# Edits to a minibinder against a Streptomyces cellulose binding domain-containing protein

The binder covered a surface of β-strands and adjoining loops on its target, a cellulose binding domain-containing protein from Streptomyces. Two tryptophans and a tyrosine lay there among smaller, mostly polar side chains. All structures were computed rather than measured, and every binding outcome is a prediction drawn from those modeled complexes.

Target sequence: MTGLTAGTAYTFAVYARDAAGNRSPRSAPVNITTEDTPGGTCSVVHRATNEWPGGFQGEIVIRNTGTTAVNGWTLAFAFADGQTITNMWGGTPTQTGADVRVAAASYTAGIPAGGSVTVGFIGSKGATNTAPTAFTLNGGTCAAA

Starting binder, 63 residues: SDDDEDLAIIREMMEEMLQPAETLMKMLEKADVESMTNNFTQEGELSGGRRLTMTMQLEYRRR

The two are predicted to dock like this:
Amino acid sequence: MTGLTAGTAYTFAVYARDAAGNRSPRSAPVNITTEDTPGGTCSVVHRATNEWPGGFQGEIVIRNTGTTAVNGWTLAFAFADGQTITNMWGGTPTQTGADVRVAAASYTAGIPAGGSVTVGFIGSKGATNTAPTAFTLNGGTCAAA
Amino acid sequence: SDDDEDLAIIREMMEEMLQPAETLMKMLEKADVESMTNNFTQEGELSGGRRLTMTMQLEYRRR
């Protein structure tokens, strides 16, 4: 493997799962105040997994809450605080101003019914880092987790 | 073959982590961060529907 930096420790771990998955999806997040209007056929959560001055690492979990598999997807959302995506894995980002579209990677394009995929990224930020809460998947509005 | 397709998927996943890791190290250095541990997790589907989870842990320390 080329491109690794001397003096930096790297650890690689690889896991395999059946197509049906070995773990349950997380149930609804804590403190959901519900209206009687259910979300669409998707649920998306964004969180910052690490932050430092001027930057952060983000994680986006896309859950298919429908009854049929998703094969190929585009996720759309907007940043509120001028954040930008510097690098992303699990999807290919296109950002125009605040608006971000993420196309599936070849290995994340399939999301079985009830399953999920994860997209990670390194982002730039200023003093505030408000997480996006409104997402669409293939043009359909997703429930906030 | 299915083995060749699976290896290509794994290679793609590994190669996609190189640039984010380099970007992270440069940003931490510029921000004068003393140390940080970051985990980079990918999930993918191999041929035959088997799923793969790959995690890379990067431990950064200021020089």

The binder's first helix ran from target Y107, past W89, to W52. Its first strand lay alongside, hydrogen bonding to target N50, Q57, W89 and Y107. Each trial edited the best design so far, the incumbent, and was compared with it.

## Trial 1: L28K

L28K seemed to diminish predicted affinity sharply. The helix leucine had rested against target W52, whereas lysine found no stable partner, and binder N38 lost its hydrogen bond to target N50. A flexible, charged side chain was probably a poor substitute for nonpolar cover on that ring.

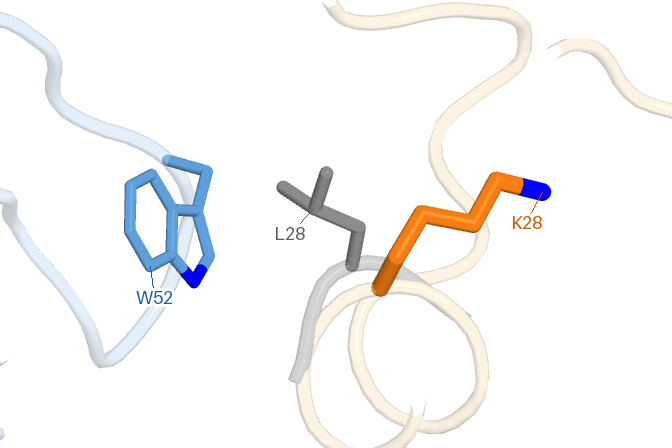
L28K beside target W52, with the old side chain gray, the new one orange and target residues blue. Throughout, dashed lines are the polar contacts of just the one model drawn; the text follows the consensus of the predictions, so the two can differ.

## Trial 2: T41R+E43V

Per the model, binding after T41R+E43V moved upward, and this variant became the incumbent. On the first strand, R41 kept the backbone hydrogen bond to target W89. E43 had only grazed the target, while V43 settled against target T118 in a shifted pose. This trial alone could not assign the gain to either edit.

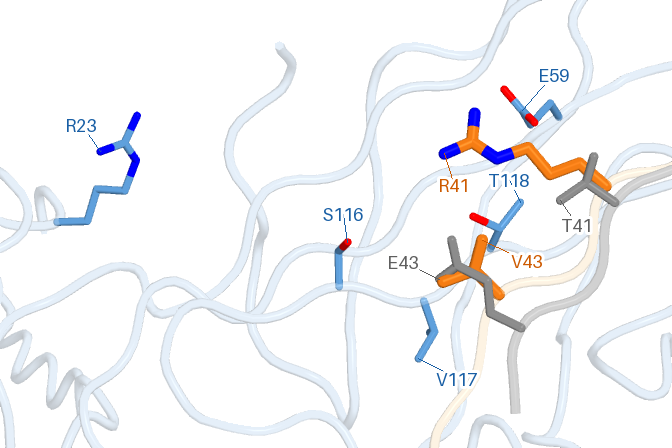
T41R+E43V with target R23, E59, S116, V117 and T118.

## Trial 3: E59V

Binder variant E59V showed a loss in predicted affinity. Neither residue at this second-strand position held a lasting target contact. Elsewhere, binder E16 lost its hydrogen bond to the target G90 backbone and binder F40 gained contact with target Q57, but the contacts did not explain how the edit acted.

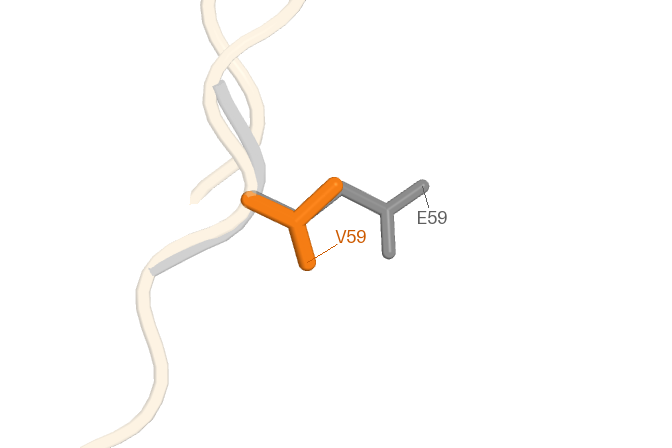
Binder edit E59V, with no target residue near enough to draw.

## Trial 4: F40V

The predicted effect of F40V on binding was detrimental. The first-strand phenylalanine had spanned target W89 and I122, but valine reached only W89. The pose moved, and the losses included the contact of binder M17 with target W89. The smaller side chain probably underfilled this hydrophobic patch.

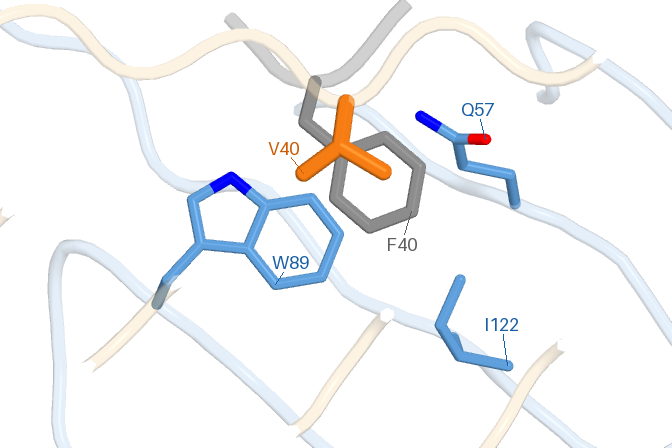
F40V with target Q57, W89 and I122.

## Trial 5: E16F+M17F

E16F+M17F probably impaired binding severely, according to the model. In the helix, E16 had hydrogen bonded to target Y107 and the G90 backbone, whereas F16 merely brushed target W89 and Y107. F17 still lay against target W89, as methionine had. The lost polar bonds were a plausible cause, although neither edit was isolated.

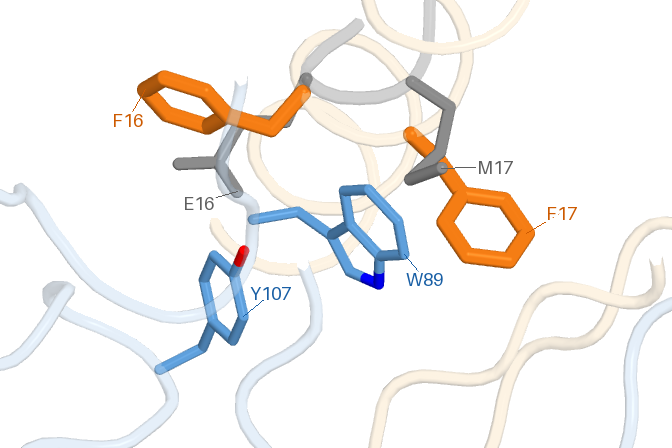
E16F+M17F with target W89 and Y107, the old binder overlaid on the new pose.

## Trial 6: M36K

With M36K, the binder was predicted to hold the target about as tightly as the incumbent, which was retained. The first-strand methionine had touched target N50 and W52. Lysine gave up W52 but hydrogen bonded to target N50 and the E51 backbone, so polar bonds may have offset the lost packing.

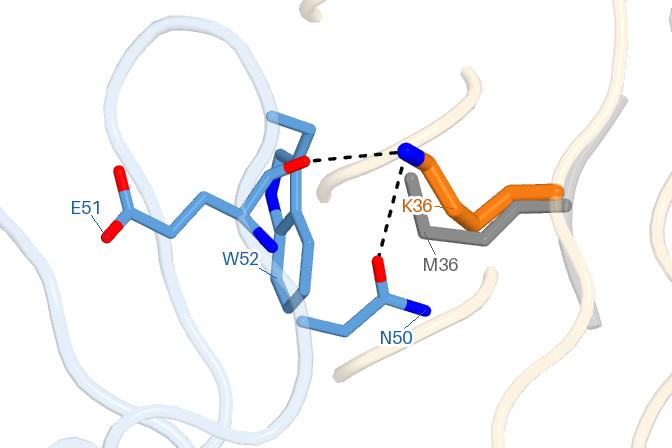
M36K with target N50, E51 and W52, the old binder overlaid on the new pose.

## Trial 7: R51Q

R51Q seemed to leave predicted affinity intact and was not kept. The second-strand arginine had hydrogen bonded to target S116, and glutamine bonded to that residue's backbone, perhaps an adequate exchange. The pose shifted and the bond from binder N38 to target N50 disappeared without evident net cost.

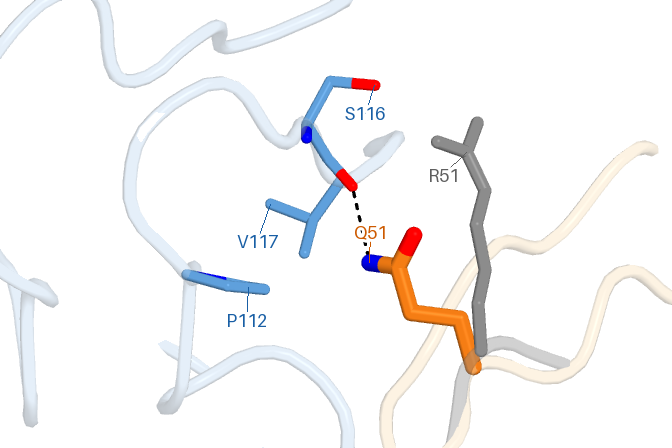
R51Q with target P112, S116 and V117.

## Trial 8: P20R+L24M

Modeled binding after P20R+L24M moved steeply downward. In the helix, P20 had sat against target N87 and W89, but arginine retained only W89. M24 kept leucine's contacts with target W52 and I122 and added Q57. The pose shifted, and binder E16, M17 and T23 each lost a contact. Arginine's bulk may have displaced the helix, though L24M could also have contributed.

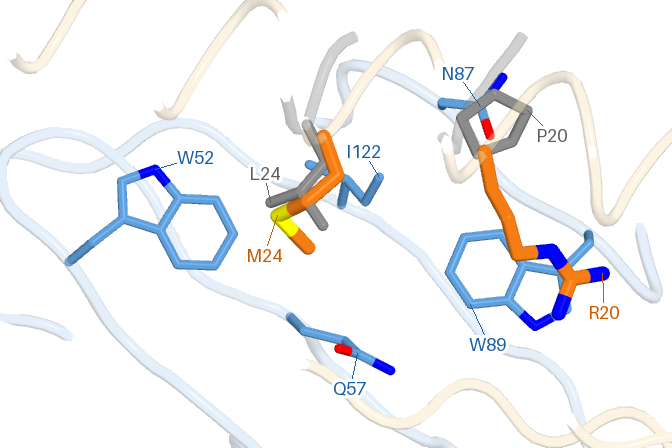
P20R+L24M with target W52, Q57, N87, W89 and I122, the old binder overlaid on the new pose.

## Trial 9: N39R+V43E

Variant N39R+V43E showed essentially no change in predicted affinity, and the incumbent stood. Despite a shift in pose, binder position 39 kept its backbone hydrogen bond to target Q57, an interaction needing no particular side chain. E43 lay against target T118, as valine had, and also hydrogen bonded to it.

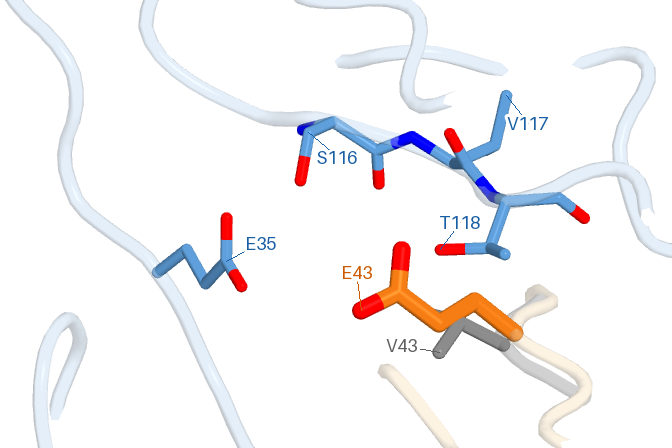
V43E with target E35, S116, V117 and T118, the old binder overlaid on the new pose.

## Trial 10: E16Y+L28I

The computed effect of E16Y+L28I on binding was strongly detrimental. Y16 lay against target W89, A105 and Y107 but lacked glutamate's hydrogen bonds. Farther along the helix, I28 failed to maintain leucine's contact with target W52, possibly because it branches differently. Either loss could have accounted for the result.

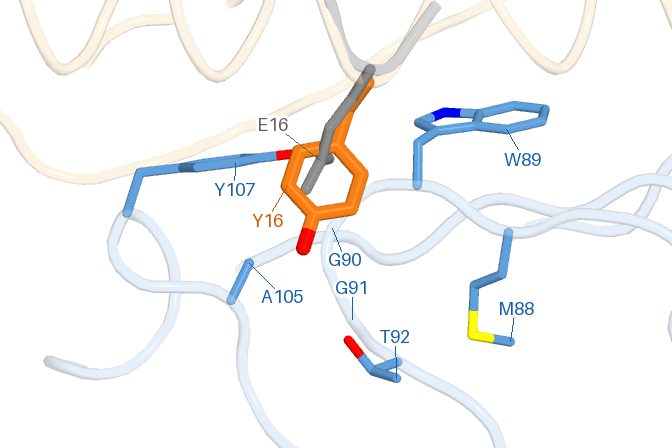
E16Y amid target residues including W89, G90, A105 and Y107.

## Trial 11: E16S+V43L

E16S+V43L was predicted to impair binding greatly. The variant could not be placed reliably on the target, leaving its contacts unknown. Serine may have been too short to reproduce the bonds from binder E16 to target G90 and Y107, but a poor fit of leucine at target T118 was not excluded.

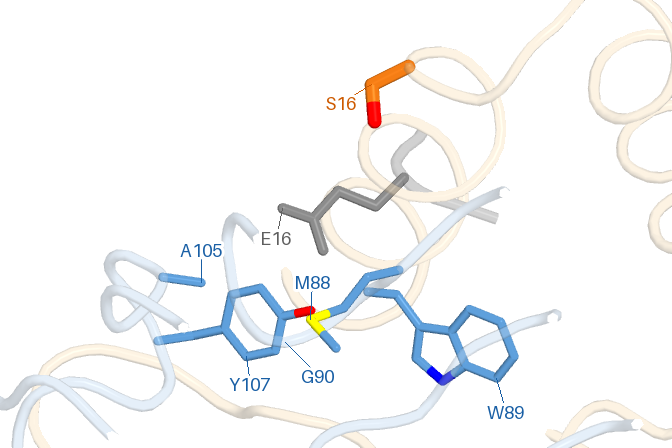
E16S with target M88, W89, G90, A105 and Y107, the variant overlaid on the earlier pose.

## Trial 12: V43E

With V43E alone, the binder was expected to bind much like the incumbent, so valine stayed. Valine had contacted target T118, while glutamate, in a shifted pose, touched V117 as well and hydrogen bonded to S116 and T118. Because this variant differed from the start only by T41R, that edit probably supplied the gain in trial 2.

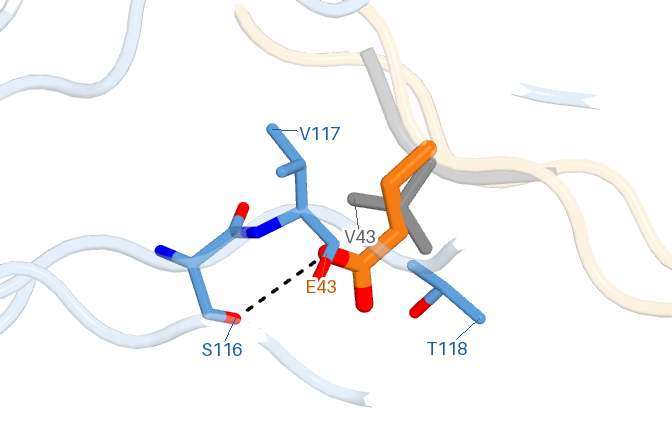
V43E with target S116, V117 and T118, the old binder overlaid on the new pose.

## Trial 13: M17K

M17K seemed to diminish modeled affinity by a wide margin. Methionine had leaned on target W89, but lysine made no persistent contact. The pose shifted, and binder T23 came away from target T86 and N87. As at binder position 28, a charge apparently could not replace nonpolar packing on a tryptophan.

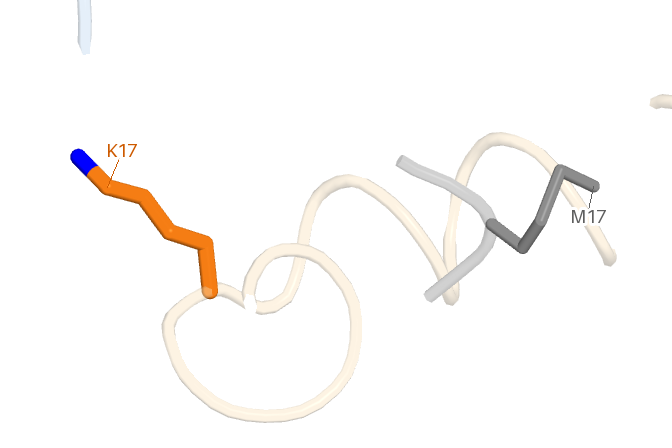
M17K, the old binder overlaid on the new pose, with no target residue near enough to draw.

## Trial 14: M13L+L24K

Per the model, binding after M13L+L24K fell far below the incumbent's, and no dependable pose emerged. In the helix, M13 had contacted target Y107, and L24 target W52 and I122. Placing a charge between those last two hydrophobic residues was a likely problem, although the role of M13L remained unresolved.

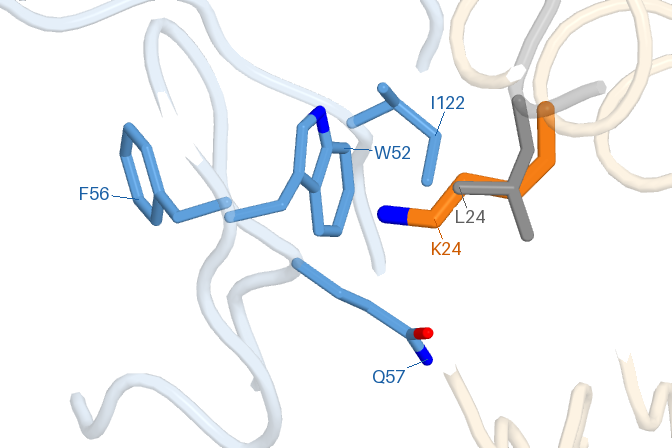
L24K with target W52, F56, Q57 and I122, the variant overlaid on the earlier pose.

## Trial 15: F40A

Variant F40A showed a large loss in predicted affinity. Alanine still touched target W89 but not I122, and in the altered pose binder T23 lost its hydrogen bond to target N87. The decline from phenylalanine through valine to alanine suggested that this site needed hydrophobic bulk.

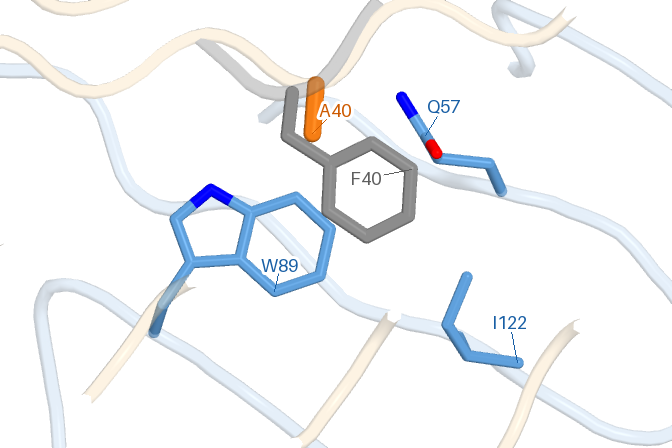
F40A with target Q57, W89 and I122.

## Trial 16: L24E+N39Q

The predicted effect of L24E+N39Q on binding was severely detrimental, and the complex was too uncertain for contacts to be read. Binder position 39, bonded through its backbone to target Q57, had tolerated arginine in trial 9. Suspicion therefore fell on L24E, which put a charge where leucine had met target W52 and I122.

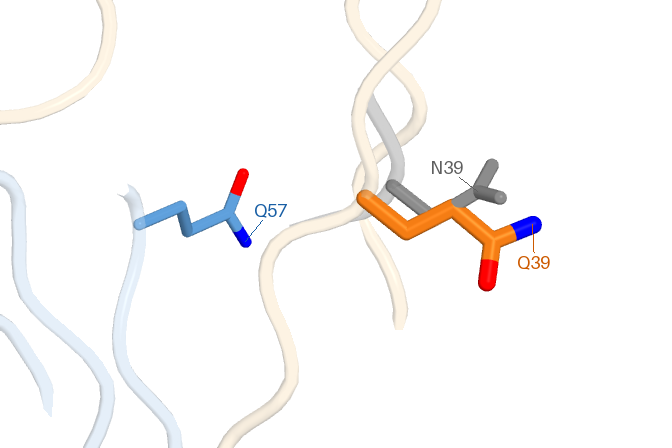
N39Q with target Q57, the variant overlaid on the earlier pose.

## Trial 17: Q42N

Q42N probably improved binding, according to the model, and was carried forward. Like glutamine, the first-strand asparagine touched target W89 and hydrogen bonded to Y107, but it also packed against Y107. The shorter amide may have fitted these rings more snugly. The gain came despite a shift that separated binder L24 from target I122.

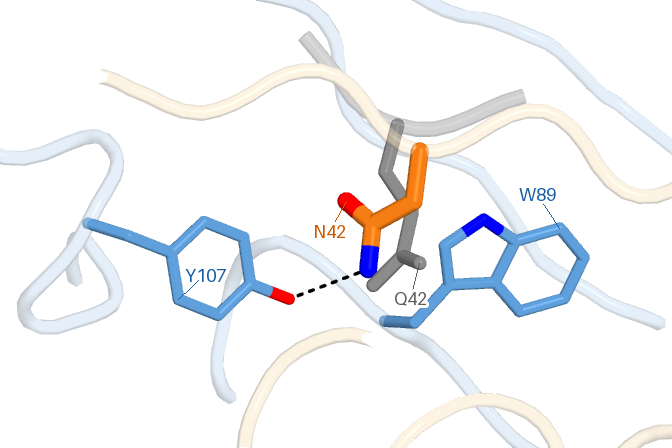
Q42N with target W89 and Y107.

## Trial 18: R63Q

With R63Q, predicted binding roughly matched the incumbent's, and the edit was not kept. Neither side chain at the binder's C-terminus engaged the target steadily, consistent with that result. The pose shifted and added contacts elsewhere, including binder L24 with target I122, without apparent benefit.

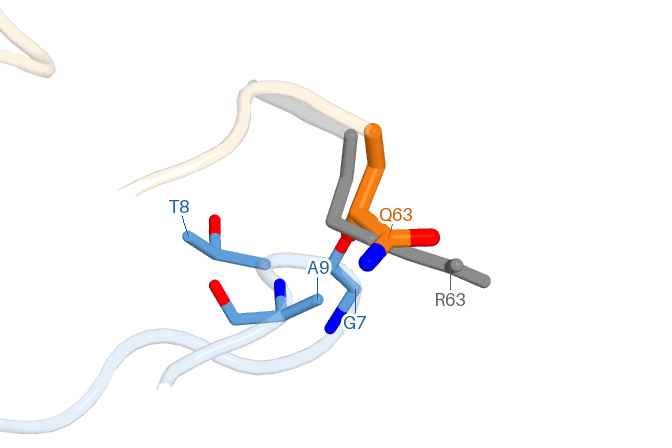
R63Q with target G7, T8 and A9, the old binder overlaid on the new pose.

## Trial 19: E45Y

E45Y seemed to enhance predicted affinity and was adopted. This first-strand position kept its backbone-to-backbone hydrogen bond with target Y107. Tyrosine also lay against target P112 and V117 and hydrogen bonded to the S116 backbone, while binder V43 gained backbone pairing with target T118. The ring probably covered nonpolar surface that glutamate had left unused.

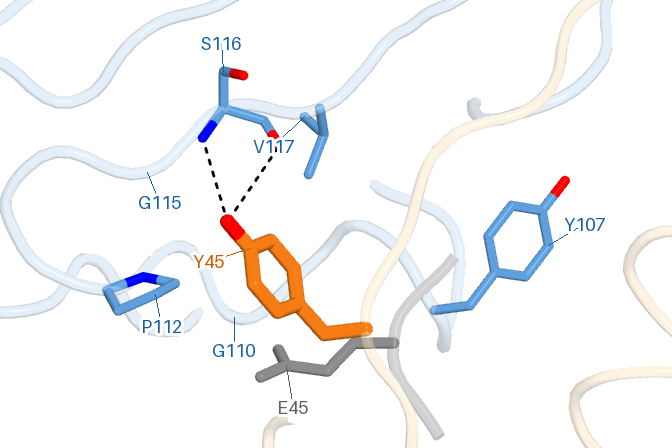
E45Y with target Y107, G110, P112, G115, S116 and V117.

## The combined design: T41R+Q42N+E43V+E45Y

The best design overall carried T41R+Q42N+E43V+E45Y, all on the first strand. It was predicted to bind far better than the start, with a confidently modeled interface. Binder R41 formed a salt bridge with target E59 in this complex, a possible reason for the benefit attributed to T41R.

Final binder: SDDDEDLAIIREMMEEMLQPAETLMKMLEKADVESMTNNFRNVGYLSGGRRLTMTMQLEYRRR

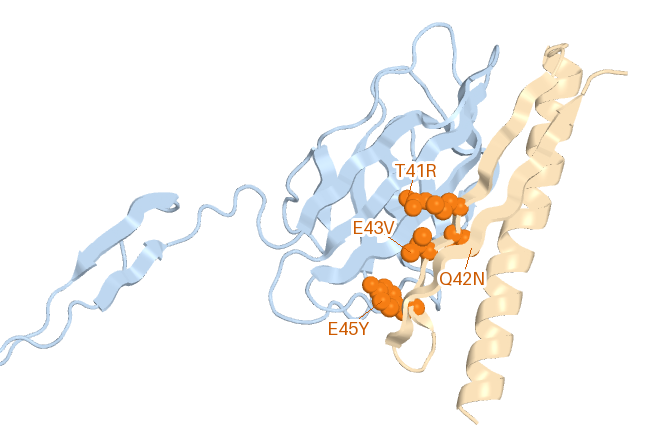
The whole final complex, target pale blue and binder pale orange, with side chains that differ from the start as orange spheres.

## What the predictions favored

The predictions favored nonpolar cover on the target's tryptophans: binder M17 and a bulky F40 on target W89, and binder L24 and L28 on target W52. They also appeared to favor glutamate at binder position 16, bonded to target G90 and Y107, and a compact proline at 20, although positions 16, 20 and 24 were only edited alongside others.

Along the binder's first strand, they favored backbone hydrogen bonds supplemented by arginine at 41 near target E59, a short amide at 42 against target W89 and Y107, and tyrosine at 45 over target P112 and V117. Binder positions 36, 39, 43, 51 and 63 each tolerated a polar or charged replacement.

The models disfavored shrinking binder F40, placing lysine at 17 or 28, and every variant that replaced E16 or L24. Binder E59V also lowered predicted affinity, so a position without steady target contact was not automatically free to change.